The target is LYR motif-containing protein 2 from Pyroglyphidae.

Target sequence: MSRRRLQDNTLSLFHFIRRQRTLSLYRQFFRLIQKIDNKQQRMEIRNWIREEFYNMKHITDKELIDMNLTRGNNALKELENFLRQSHAFKD

Starting antibody Fv, with VH and VL each numbered sequentially: VH: EVQLQQSGAELVKPGASVKLSCTASGFTFTFSSMHWVKQRPEQGLEWIGRIRLATGSTKYDPKFQGKATITADTSSNSAYLQLSSLTSEDTAVYYCSRYSVFSGSDYWGQGTLVTVSA VL: DIQMTQSPSSLSASLGGKVTITCKASQDIDEMLAWYQHKPGKGPRLLIHYAKNLEPGIPSRFSGSGSGRDYSFSISNLEPEDIATYYCLQSNNGWTFGGGTKLEIK

Backbone model:
Amino acid sequence: MSRRRLQDNTLSLFHFIRRQRTLSLYRQFFRLIQKIDNKQQRMEIRNWIREEFYNMKHITDKELIDMNLTRGNNALKELENFLRQSHAFKD
Amino acid sequence: EVQLQQSGAELVKPGASVKLSCTASGFTFTFSSMHWVKQRPEQGLEWIGRIRLATGSTKYDPKFQGKATITADTSSNSAYLQLSSLTSEDTAVYYCSRYSVFSGSDYWGQGTLVTVSA
Amino acid sequence: DIQMTQSPSSLSASLGGKVTITCKASQDIDEMLAWYQHKPGKGPRLLIHYAKNLEPGIPSRFSGSGSGRDYSFSISNLEPEDIATYYCLQSNNGWTFGGGTKLEIK
Repeated sequence: MSRRRLQDNTLSLFHFIRRQRTLSLYRQFFRLIQKIDNKQQRMEIRNWIREEFYNMKHITDKELIDMNLTRGNNALKELENFLRQSHAFKD
Repeated sequence: EVQLQQSGAELVKPGASVKLSCTASGFTFTFSSMHWVKQRPEQGLEWIGRIRLATGSTKYDPKFQGKATITADTSSNSAYLQLSSLTSEDTAVYYCSRYSVFSGSDYWGQGTLVTVSA
Repeated sequence: DIQMTQSPSSLSASLGGKVTITCKASQDIDEMLAWYQHKPGKGPRLLIHYAKNLEPGIPSRFSGSGSGRDYSFSISNLEPEDIATYYCLQSNNGWTFGGGTKLEIK
């Protein structure tokens, strides 16, 4: 049993799990953005998020992927709190 | 309340480099970016680039690629503009601005004068 | 690369009057356009965001309009403190400032 084959299986499982977490995070941002009433503000945040996830898609370093997923989860929580505190209205 | 404090004026020689600082207080780094803007005498405002504070990702106007390097230090709530290979065309006031999608660019530093003189 | 063409480059008007400044983008910017006031010795001041949204604390005599590529900014009931240079800014892809409009009041 070669060391390369075991390493390849570990990387494949790692990337599969991280892909699922990335998709979940993206969907959560998308749902939150839809609650923003101002069209231009909503579009700007959407473009911001799409750019950051596109940049993350091209990252293959495992530690950097995990760090970016942690940063993304923290950003999601902070955006939700900011919208709640700022009284960003959805009428 | 957000306040932006820029470093002091610089007098530098052609060919040198300079690093300007902008320190922020009273704001979060999420969905905020720090922008750098140049104003030459008798000229308008020129966008140099920005750094997104949460991720460190940068974007530059093509005219400043190779001239400008923008960095940030979250531990000091600071962003930096490094200008390399200075010429007389780099003599300008340099502004930093905090941009947030929810508030726009309401917060600007006082400007830093850079004078490039032999 | 989005180009912004701002007109006119300078203006002179009477107190109490009205002025209009225009900006044209090289492509549709989806109303991602801001208007700034800039006075010597100070940082720029945001007046209008998203083409027509007046910022808090800015008097209603300032207004903005437009869509697509064509945008306008107006100041009515001109006051002495309105002496400044005014800039449009597109934020759809990077930032691009217009060339500026220097306003004088005679």

All structures here are computed, and every change in binding reflects how a structure prediction model rates a variant's interface, with nothing measured.

The first trial, VH Ser33→Thr, is predicted to weaken binding sharply. In the starting design, this CDR-H1 serine only grazes the target's Trp48. Threonine keeps the hydroxyl and adds a methyl group, yet the model can no longer place the antibody with confidence, so there are no new contacts to inspect. There may be little room for a branched side chain here. The starting design remains the incumbent, the best design so far.

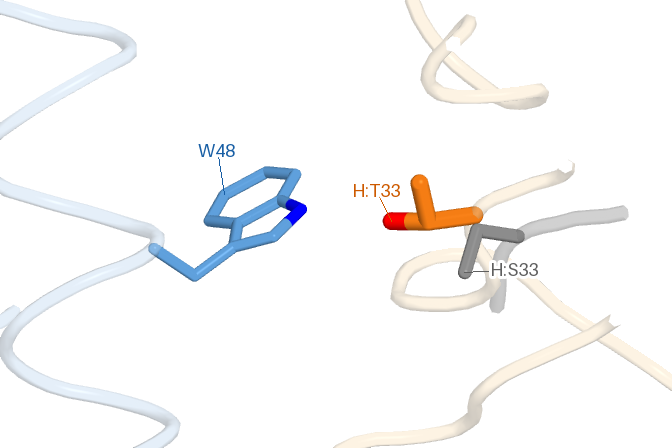
VH Ser33→Thr beside the target's Trp48, with the old side chain in gray, the new one in orange and target residues in blue. These views use one predicted model apiece and draw its polar contacts as dashes; the text goes by what most predictions agree on, which may be fewer bonds.

With VH Tyr99→Ile, predicted binding is much weaker. The tyrosine, in CDR-H3, lies against the target's Glu44 and hydrogen-bonds to it. Isoleucine offers neither a flat ring nor a hydroxyl to meet a carboxylate, and the variant has no reliable pose. Either loss could matter, since this swap removes both at once.

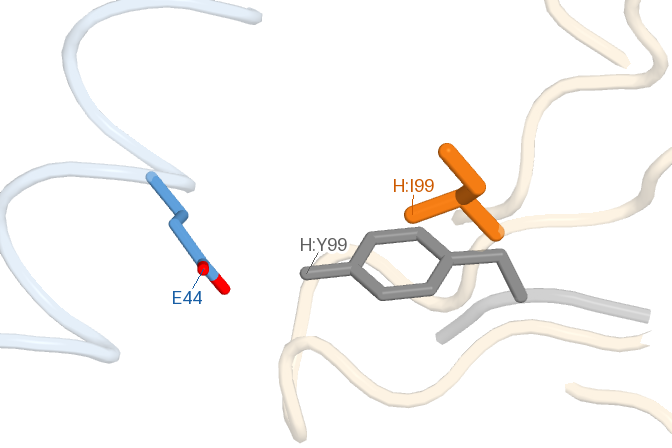
VH Tyr99→Ile and the target's Glu44.

VH Phe31→Arg and VH Val101→Thr, made together, score far below the incumbent. Phe31 of CDR-H1 sits among the target's Phe29, Trp48 and Ile49. Val101 of CDR-H3 rests on the target's Glu44, Ile45 and Trp48, with a backbone hydrogen bond to Gln41. Both swaps bring polar groups to a largely hydrophobic surface, where shedding water is costly without a partner to bond to. That is a plausible explanation, but no dependable pose emerges and the two effects cannot be separated.

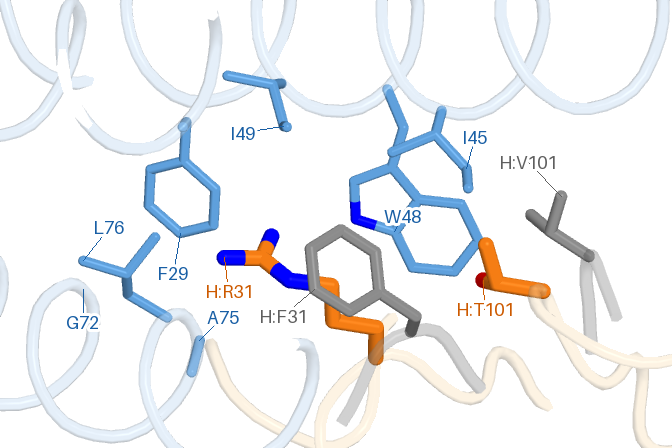
VH Phe31→Arg and VH Val101→Thr, with the variant laid onto the earlier design's pose, near the target's Phe29, Ile45, Trp48 and Ile49.

The pairing of VH Phe31→Ile with VH Tyr99→Phe is predicted to diminish binding greatly. Position 31 stays hydrophobic but loses the ring that met the target's Phe29 and Trp48. Position 99 keeps its ring but loses the hydroxyl that can bond to the target's Glu44. The model again settles on no pose, and either swap could be responsible.

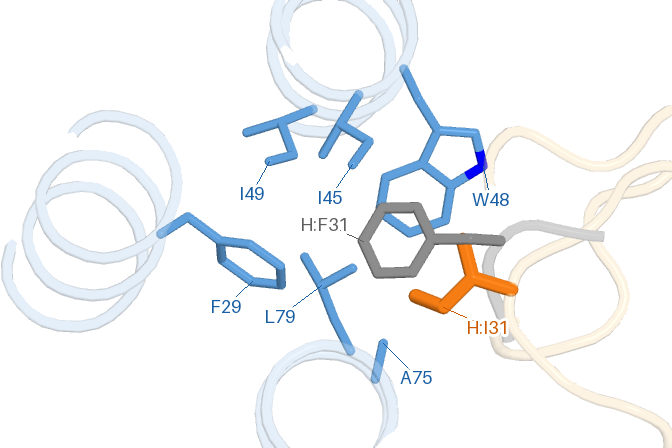
VH Phe31→Ile among the target's Phe29, Ile45, Trp48 and Ile49.

On its own, VH Phe31→Leu also scores far below the incumbent. Leucine is often a conservative substitute for phenylalanine, but the contacts with the target's Phe29, Trp48 and Ile49 give way to an uncertain placement. Because this is a single swap, it tells us more than the pairs do: hydrophobicity alone seems insufficient, and the site probably needs the size or flat face of an aromatic ring.

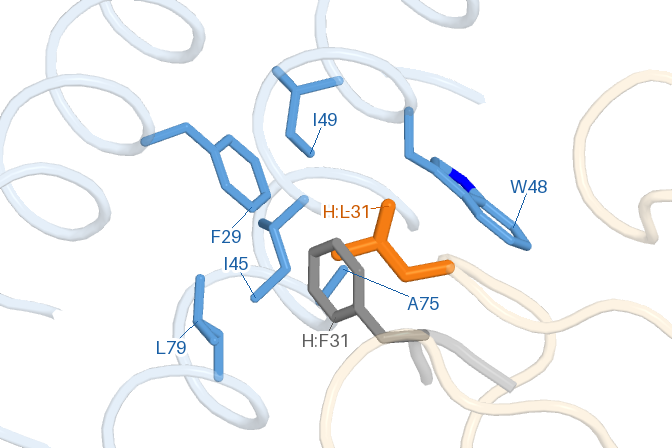
VH Phe31→Leu with the target's Phe29, Ile45, Trp48 and Ile49.

Combining VH Tyr99→Phe with VH Phe102→Ile makes predicted binding far weaker. In the incumbent, Phe102 of CDR-H3 covers a hydrophobic patch formed by the target's Ile45, Leu79 and Phe82. Isoleucine is smaller and branches close to the backbone, so it may fit differently, though there is no trustworthy pose to check. Both variants carrying VH Phe99 have fared poorly, which casts suspicion on the missing hydroxyl, but each also carries another swap.

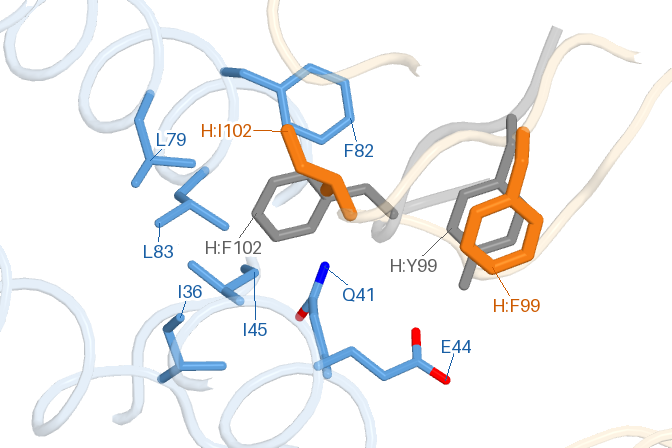
VH Tyr99→Phe and VH Phe102→Ile near the target's Glu44, Ile45, Leu79 and Phe82.

VH Ser57→Tyr leaves predicted binding about the same. The CDR-H2 serine hydrogen-bonds to the target's Glu52, whereas the tyrosine lies against Glu52 and Asn55. A polar bond is traded for surface contact, apparently at even value. The position has room for a large side chain, but the swap is not carried forward.

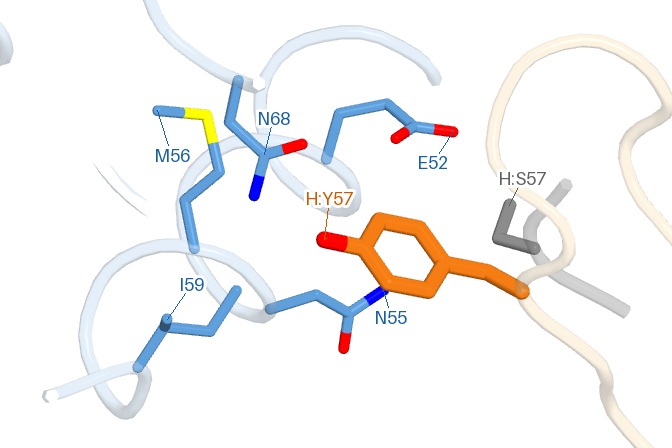
VH Ser57→Tyr beside the target's Glu52 and Asn55.

Together, VH Val101→Pro and VH Phe102→Leu are predicted to strengthen binding. Proline preserves valine's contacts with the target's Glu44, Ile45 and Trp48, along with the backbone hydrogen bond to Gln41. Leucine gives up the target's Ile45, keeps Leu79 and Phe82, and adds its own backbone bond to Gln41. Proline may steady the loop while leucine lets it settle against the helix, although neither can be credited alone. Position 102 evidently can do without a ring in this setting. The variant becomes the incumbent, with both swaps carried forward.

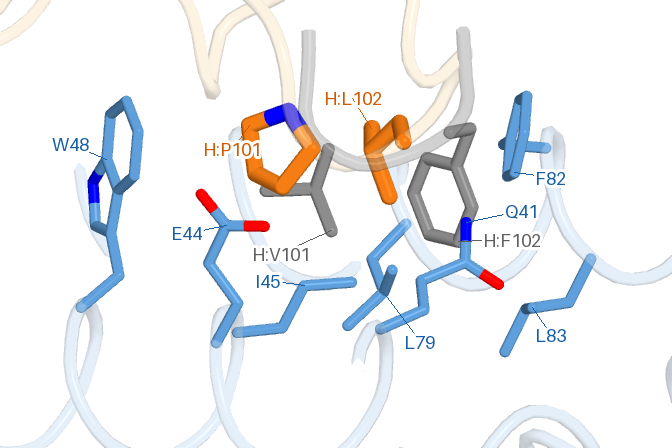
VH Val101→Pro and VH Phe102→Leu with the target's Gln41, Glu44, Ile45, Trp48, Leu79 and Phe82.

VH Arg52→Asn with VL Met32→Phe scores far below this new incumbent. Arg52 of CDR-H2 lies on the target's Trp48 and forms salt bridges with Glu51 and Glu52, while Met32 of CDR-L1 touches the target's Gln40, Met43 and Glu44. The variant docks differently: VH Asn52 bonds to the target's Ser86, and VL Phe32 meets its Lys77, Glu78 and Asn81. These contacts belong to another pose and do not show a better local fit. Losing a positive charge beside two glutamates could unseat the antibody, but so could the bulkier VL residue.

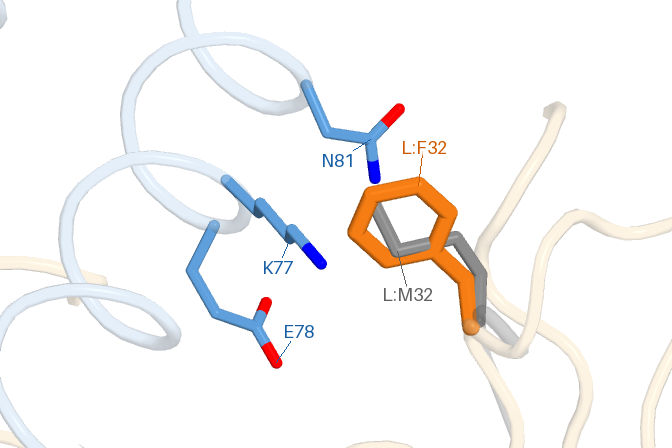
VL Met32→Phe, with the old binder laid onto the new pose, near the target's Lys77, Glu78 and Asn81.

VH Phe29→Tyr is predicted to boost binding. With the added hydroxyl, this CDR-H1 ring moves its contact from the target's Phe82 to Glu78, a more polar neighbour. Other residues adjust too: VH Phe31 gains the target's Ile45, and VH Ser33 and VH Tyr99 both come to rest on its Trp48. Meanwhile, VH Thr30 loses the target's Ala75 and VH Phe31 loses the target's Phe29. The benefit may therefore come partly from a snugger fit around Trp48, away from the swap itself. This variant takes over as the incumbent.

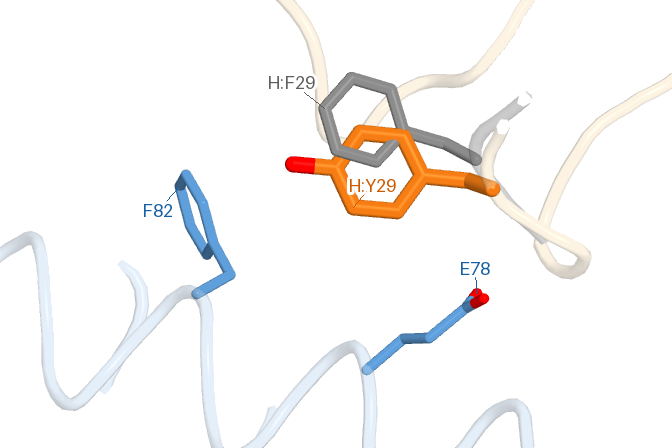
VH Phe29→Tyr with the target's Glu78 and Phe82.

For VH Phe31→Thr, predicted binding is much weaker. Phe31 now touches the target's Ile45, Trp48, Ile49 and Ala75, and its backbone bonds to Glu78. Threonine retains only Trp48, and VH Ser33 and VH Tyr99 both lose their contacts with that tryptophan. As the leucine variant suggested, the large ring seems to fill this site, and it may also help position its neighbours.

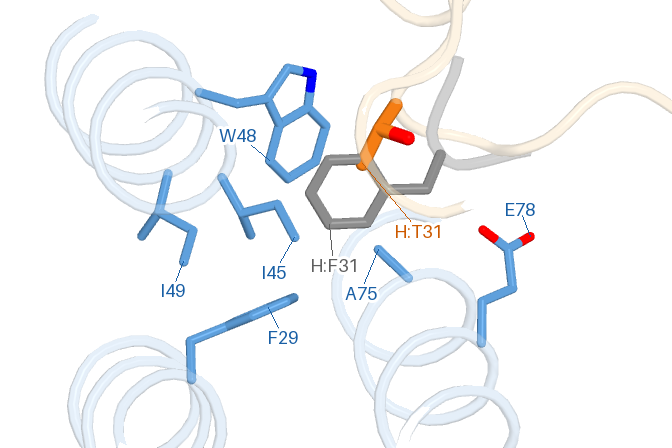
VH Phe31→Thr among the target's Ile45, Trp48, Ile49, Ala75 and Glu78.

VH Thr30→Val scores about level with the incumbent. Threonine bonds to the target's Glu78 through both its side chain and its backbone. Valine, similar in shape but lacking the hydroxyl, keeps only the backbone bond. The side-chain bond thus appears to add little, a reminder that a drawn hydrogen bond is not always an important one. Threonine stays.

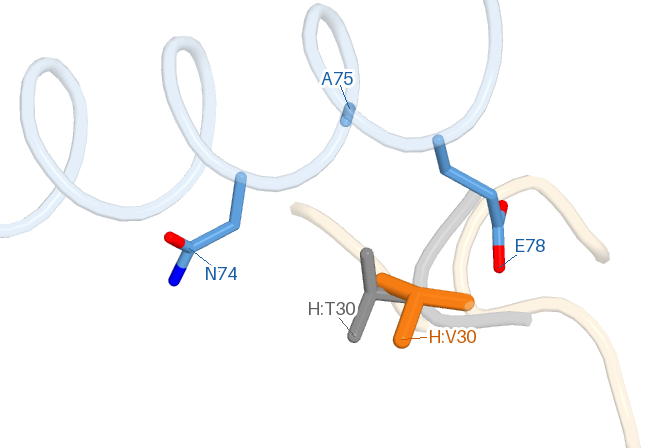
VH Thr30→Val near the target's Asn74, Ala75 and Glu78.

The double swap VH Thr55→Ile and VH Pro101→Met is predicted to weaken binding severely. In CDR-H2, isoleucine still touches the target's Glu52 but loses threonine's hydrogen bond to it and the contact with Asn68. Methionine keeps the same target partners as proline. Further off, VH Thr30 regains the target's Ala75, but VH Phe31 loses Ile49 and its backbone bond to Glu78, and VH Ser33 leaves Trp48. The lost polar bond or a shift caused by the longer methionine could each account for the drop.

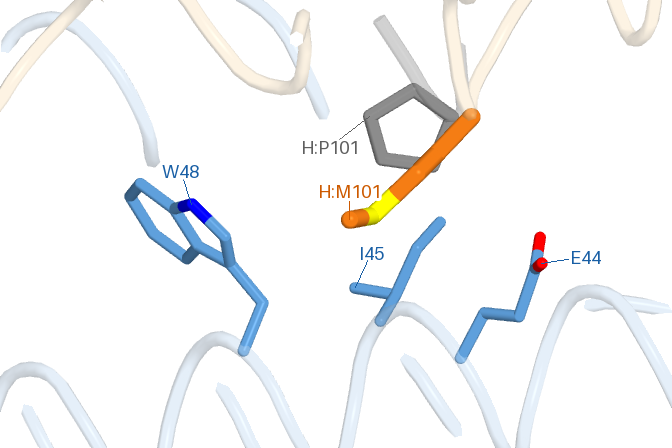
VH Pro101→Met against the target's Glu44, Ile45 and Trp48.

VH Pro101→Phe alone scores far below the incumbent. The ring still meets the target's Glu44, Ile45 and Trp48, but the backbone bond to Gln41 disappears. VH Phe31 loses the target's Ile45 and its bond to Glu78, and VH Ser33 again leaves Trp48. Added contacts from VH Thr30 to the target's Ala75 and from VH Arg52 to its Glu51 do not compensate. Both bulky residues tried at 101 come with a disturbed CDR-H1, suggesting that this position needs something compact.

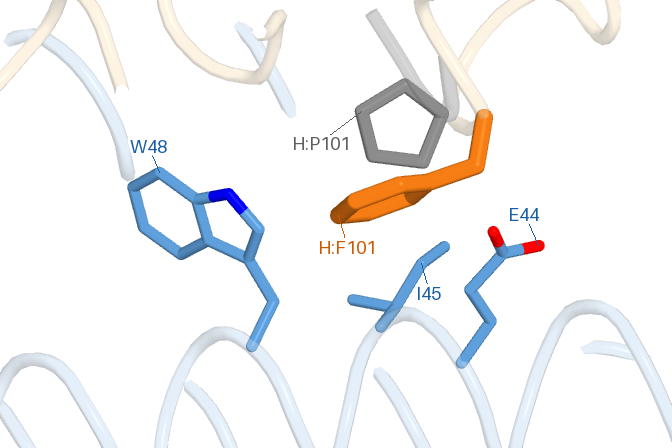
VH Pro101→Phe against the target's Glu44, Ile45 and Trp48.

With VH Ala54→Trp, predicted binding is stronger. The CDR-H2 alanine scarcely reaches the target's Asn68 and Arg71. Tryptophan spreads across the target's Phe29, Glu52, Phe53, Met56, Arg71, Gly72 and Ala75, hydrogen-bonds to the backbone of Asn68, and bonds to Arg71 through its own backbone. It appears to fill a vacant, partly hydrophobic pocket between helices, well suited to a broad ring with a hydrogen-bond donor.

Nearby, VH Thr30 gains the target's Arg71 and VH Thr55 gains its Met56. VH Ser57 moves its bond from the target's Glu52 to Asn55, and VH Arg52 loses its salt bridge to Glu52, a cost the new packing seems to outweigh. The variant becomes the incumbent.

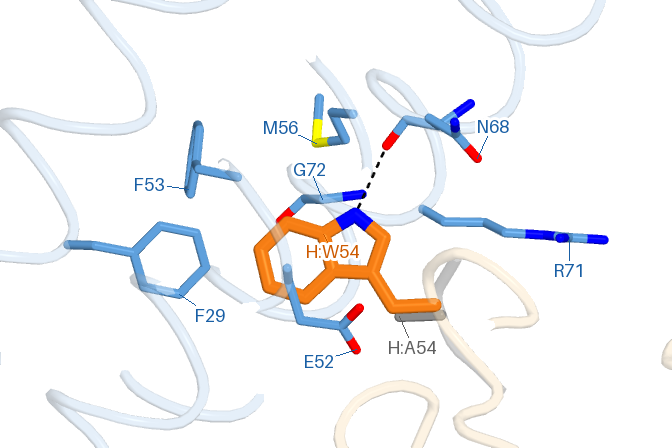
VH Ala54→Trp with the target's Phe29, Glu52, Phe53, Met56, Asn68, Arg71 and Gly72.

VH Ser57→Asn makes no appreciable difference to predicted binding. Asparagine keeps the hydrogen bond to the target's Asn55 and adds some packing against it. Elsewhere, VH Thr55 picks up the target's Asn68 and VL Tyr50 loses its Asn38. Like the earlier tyrosine, this suggests a tolerant position, and serine is retained.

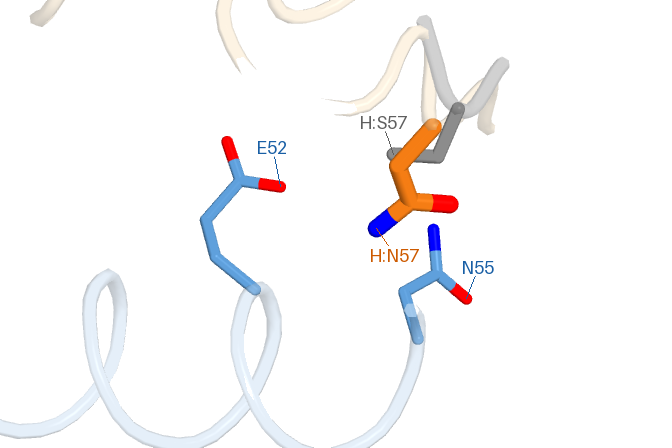
VH Ser57→Asn beside the target's Glu52 and Asn55.

After VL Met32→Leu, predicted binding is essentially unchanged. Methionine touches the target's Glu44 in the incumbent, while leucine touches Gln40 and Met43 instead. The two medium-sized hydrophobic side chains seem to serve equally well along this helix, and methionine is kept.

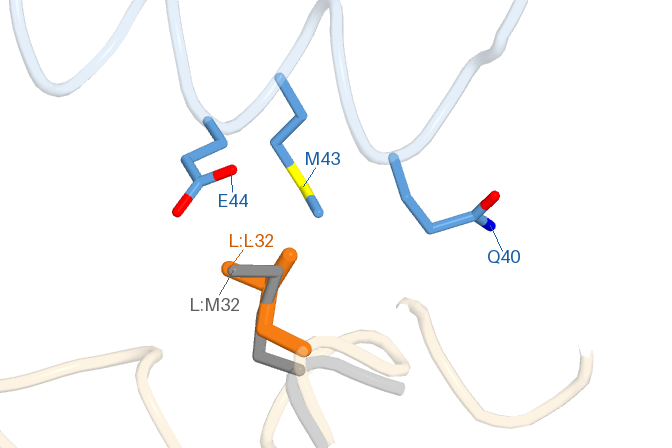
VL Met32→Leu with the target's Gln40, Met43 and Glu44.

The best design overall carries VH Phe29→Tyr, VH Ala54→Trp, VH Val101→Pro and VH Phe102→Leu, with VL unchanged. Its predicted binding is far stronger than that of the starting design, and its interface is modelled with confidence.

Final sequence: VH: EVQLQQSGAELVKPGASVKLSCTASGFTYTFSSMHWVKQRPEQGLEWIGRIRLWTGSTKYDPKFQGKATITADTSSNSAYLQLSSLTSEDTAVYYCSRYSPLSGSDYWGQGTLVTVSA VL: DIQMTQSPSSLSASLGGKVTITCKASQDIDEMLAWYQHKPGKGPRLLIHYAKNLEPGIPSRFSGSGSGRDYSFSISNLEPEDIATYYCLQSNNGWTFGGGTKLEIK

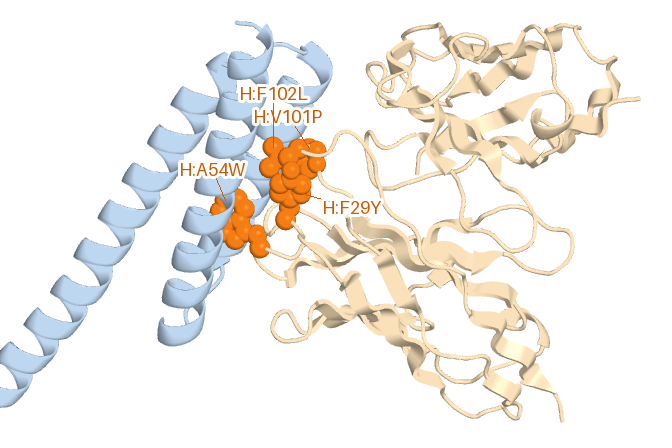
The whole final complex, with the target in pale blue, the binder in pale orange and the side chains that differ from the start as orange spheres.

For this target, the predictions favor a binder that covers the hydrophobic helical surface around Ile45, Trp48 and Ile49 with closely fitting side chains. That means phenylalanine at VH 31 and a compact residue at VH 101, where proline does well alongside a VH Leu102 that reaches the target's Leu79 and Phe82. They also favor tryptophan at VH 54, in the pocket by the target's Phe53, Met56 and Arg71, and tyrosine at VH 29 beside its Glu78.

Around this core, the target's glutamates are met by polar partners: VH Tyr99 and VL Tyr50 at Glu44, VH Arg52 at Glu51, and VH Thr55 at Glu52. These are sensible to keep, though only Tyr99 was changed alone and VL Tyr50 was never varied. VH 30, VH 57 and VL 32 accept some substitutions with little predicted effect. The predictions argue against smaller, non-aromatic residues at VH 31, bulk at VH 101, isoleucine at VH 99, and even the extra methyl of threonine at VH 33.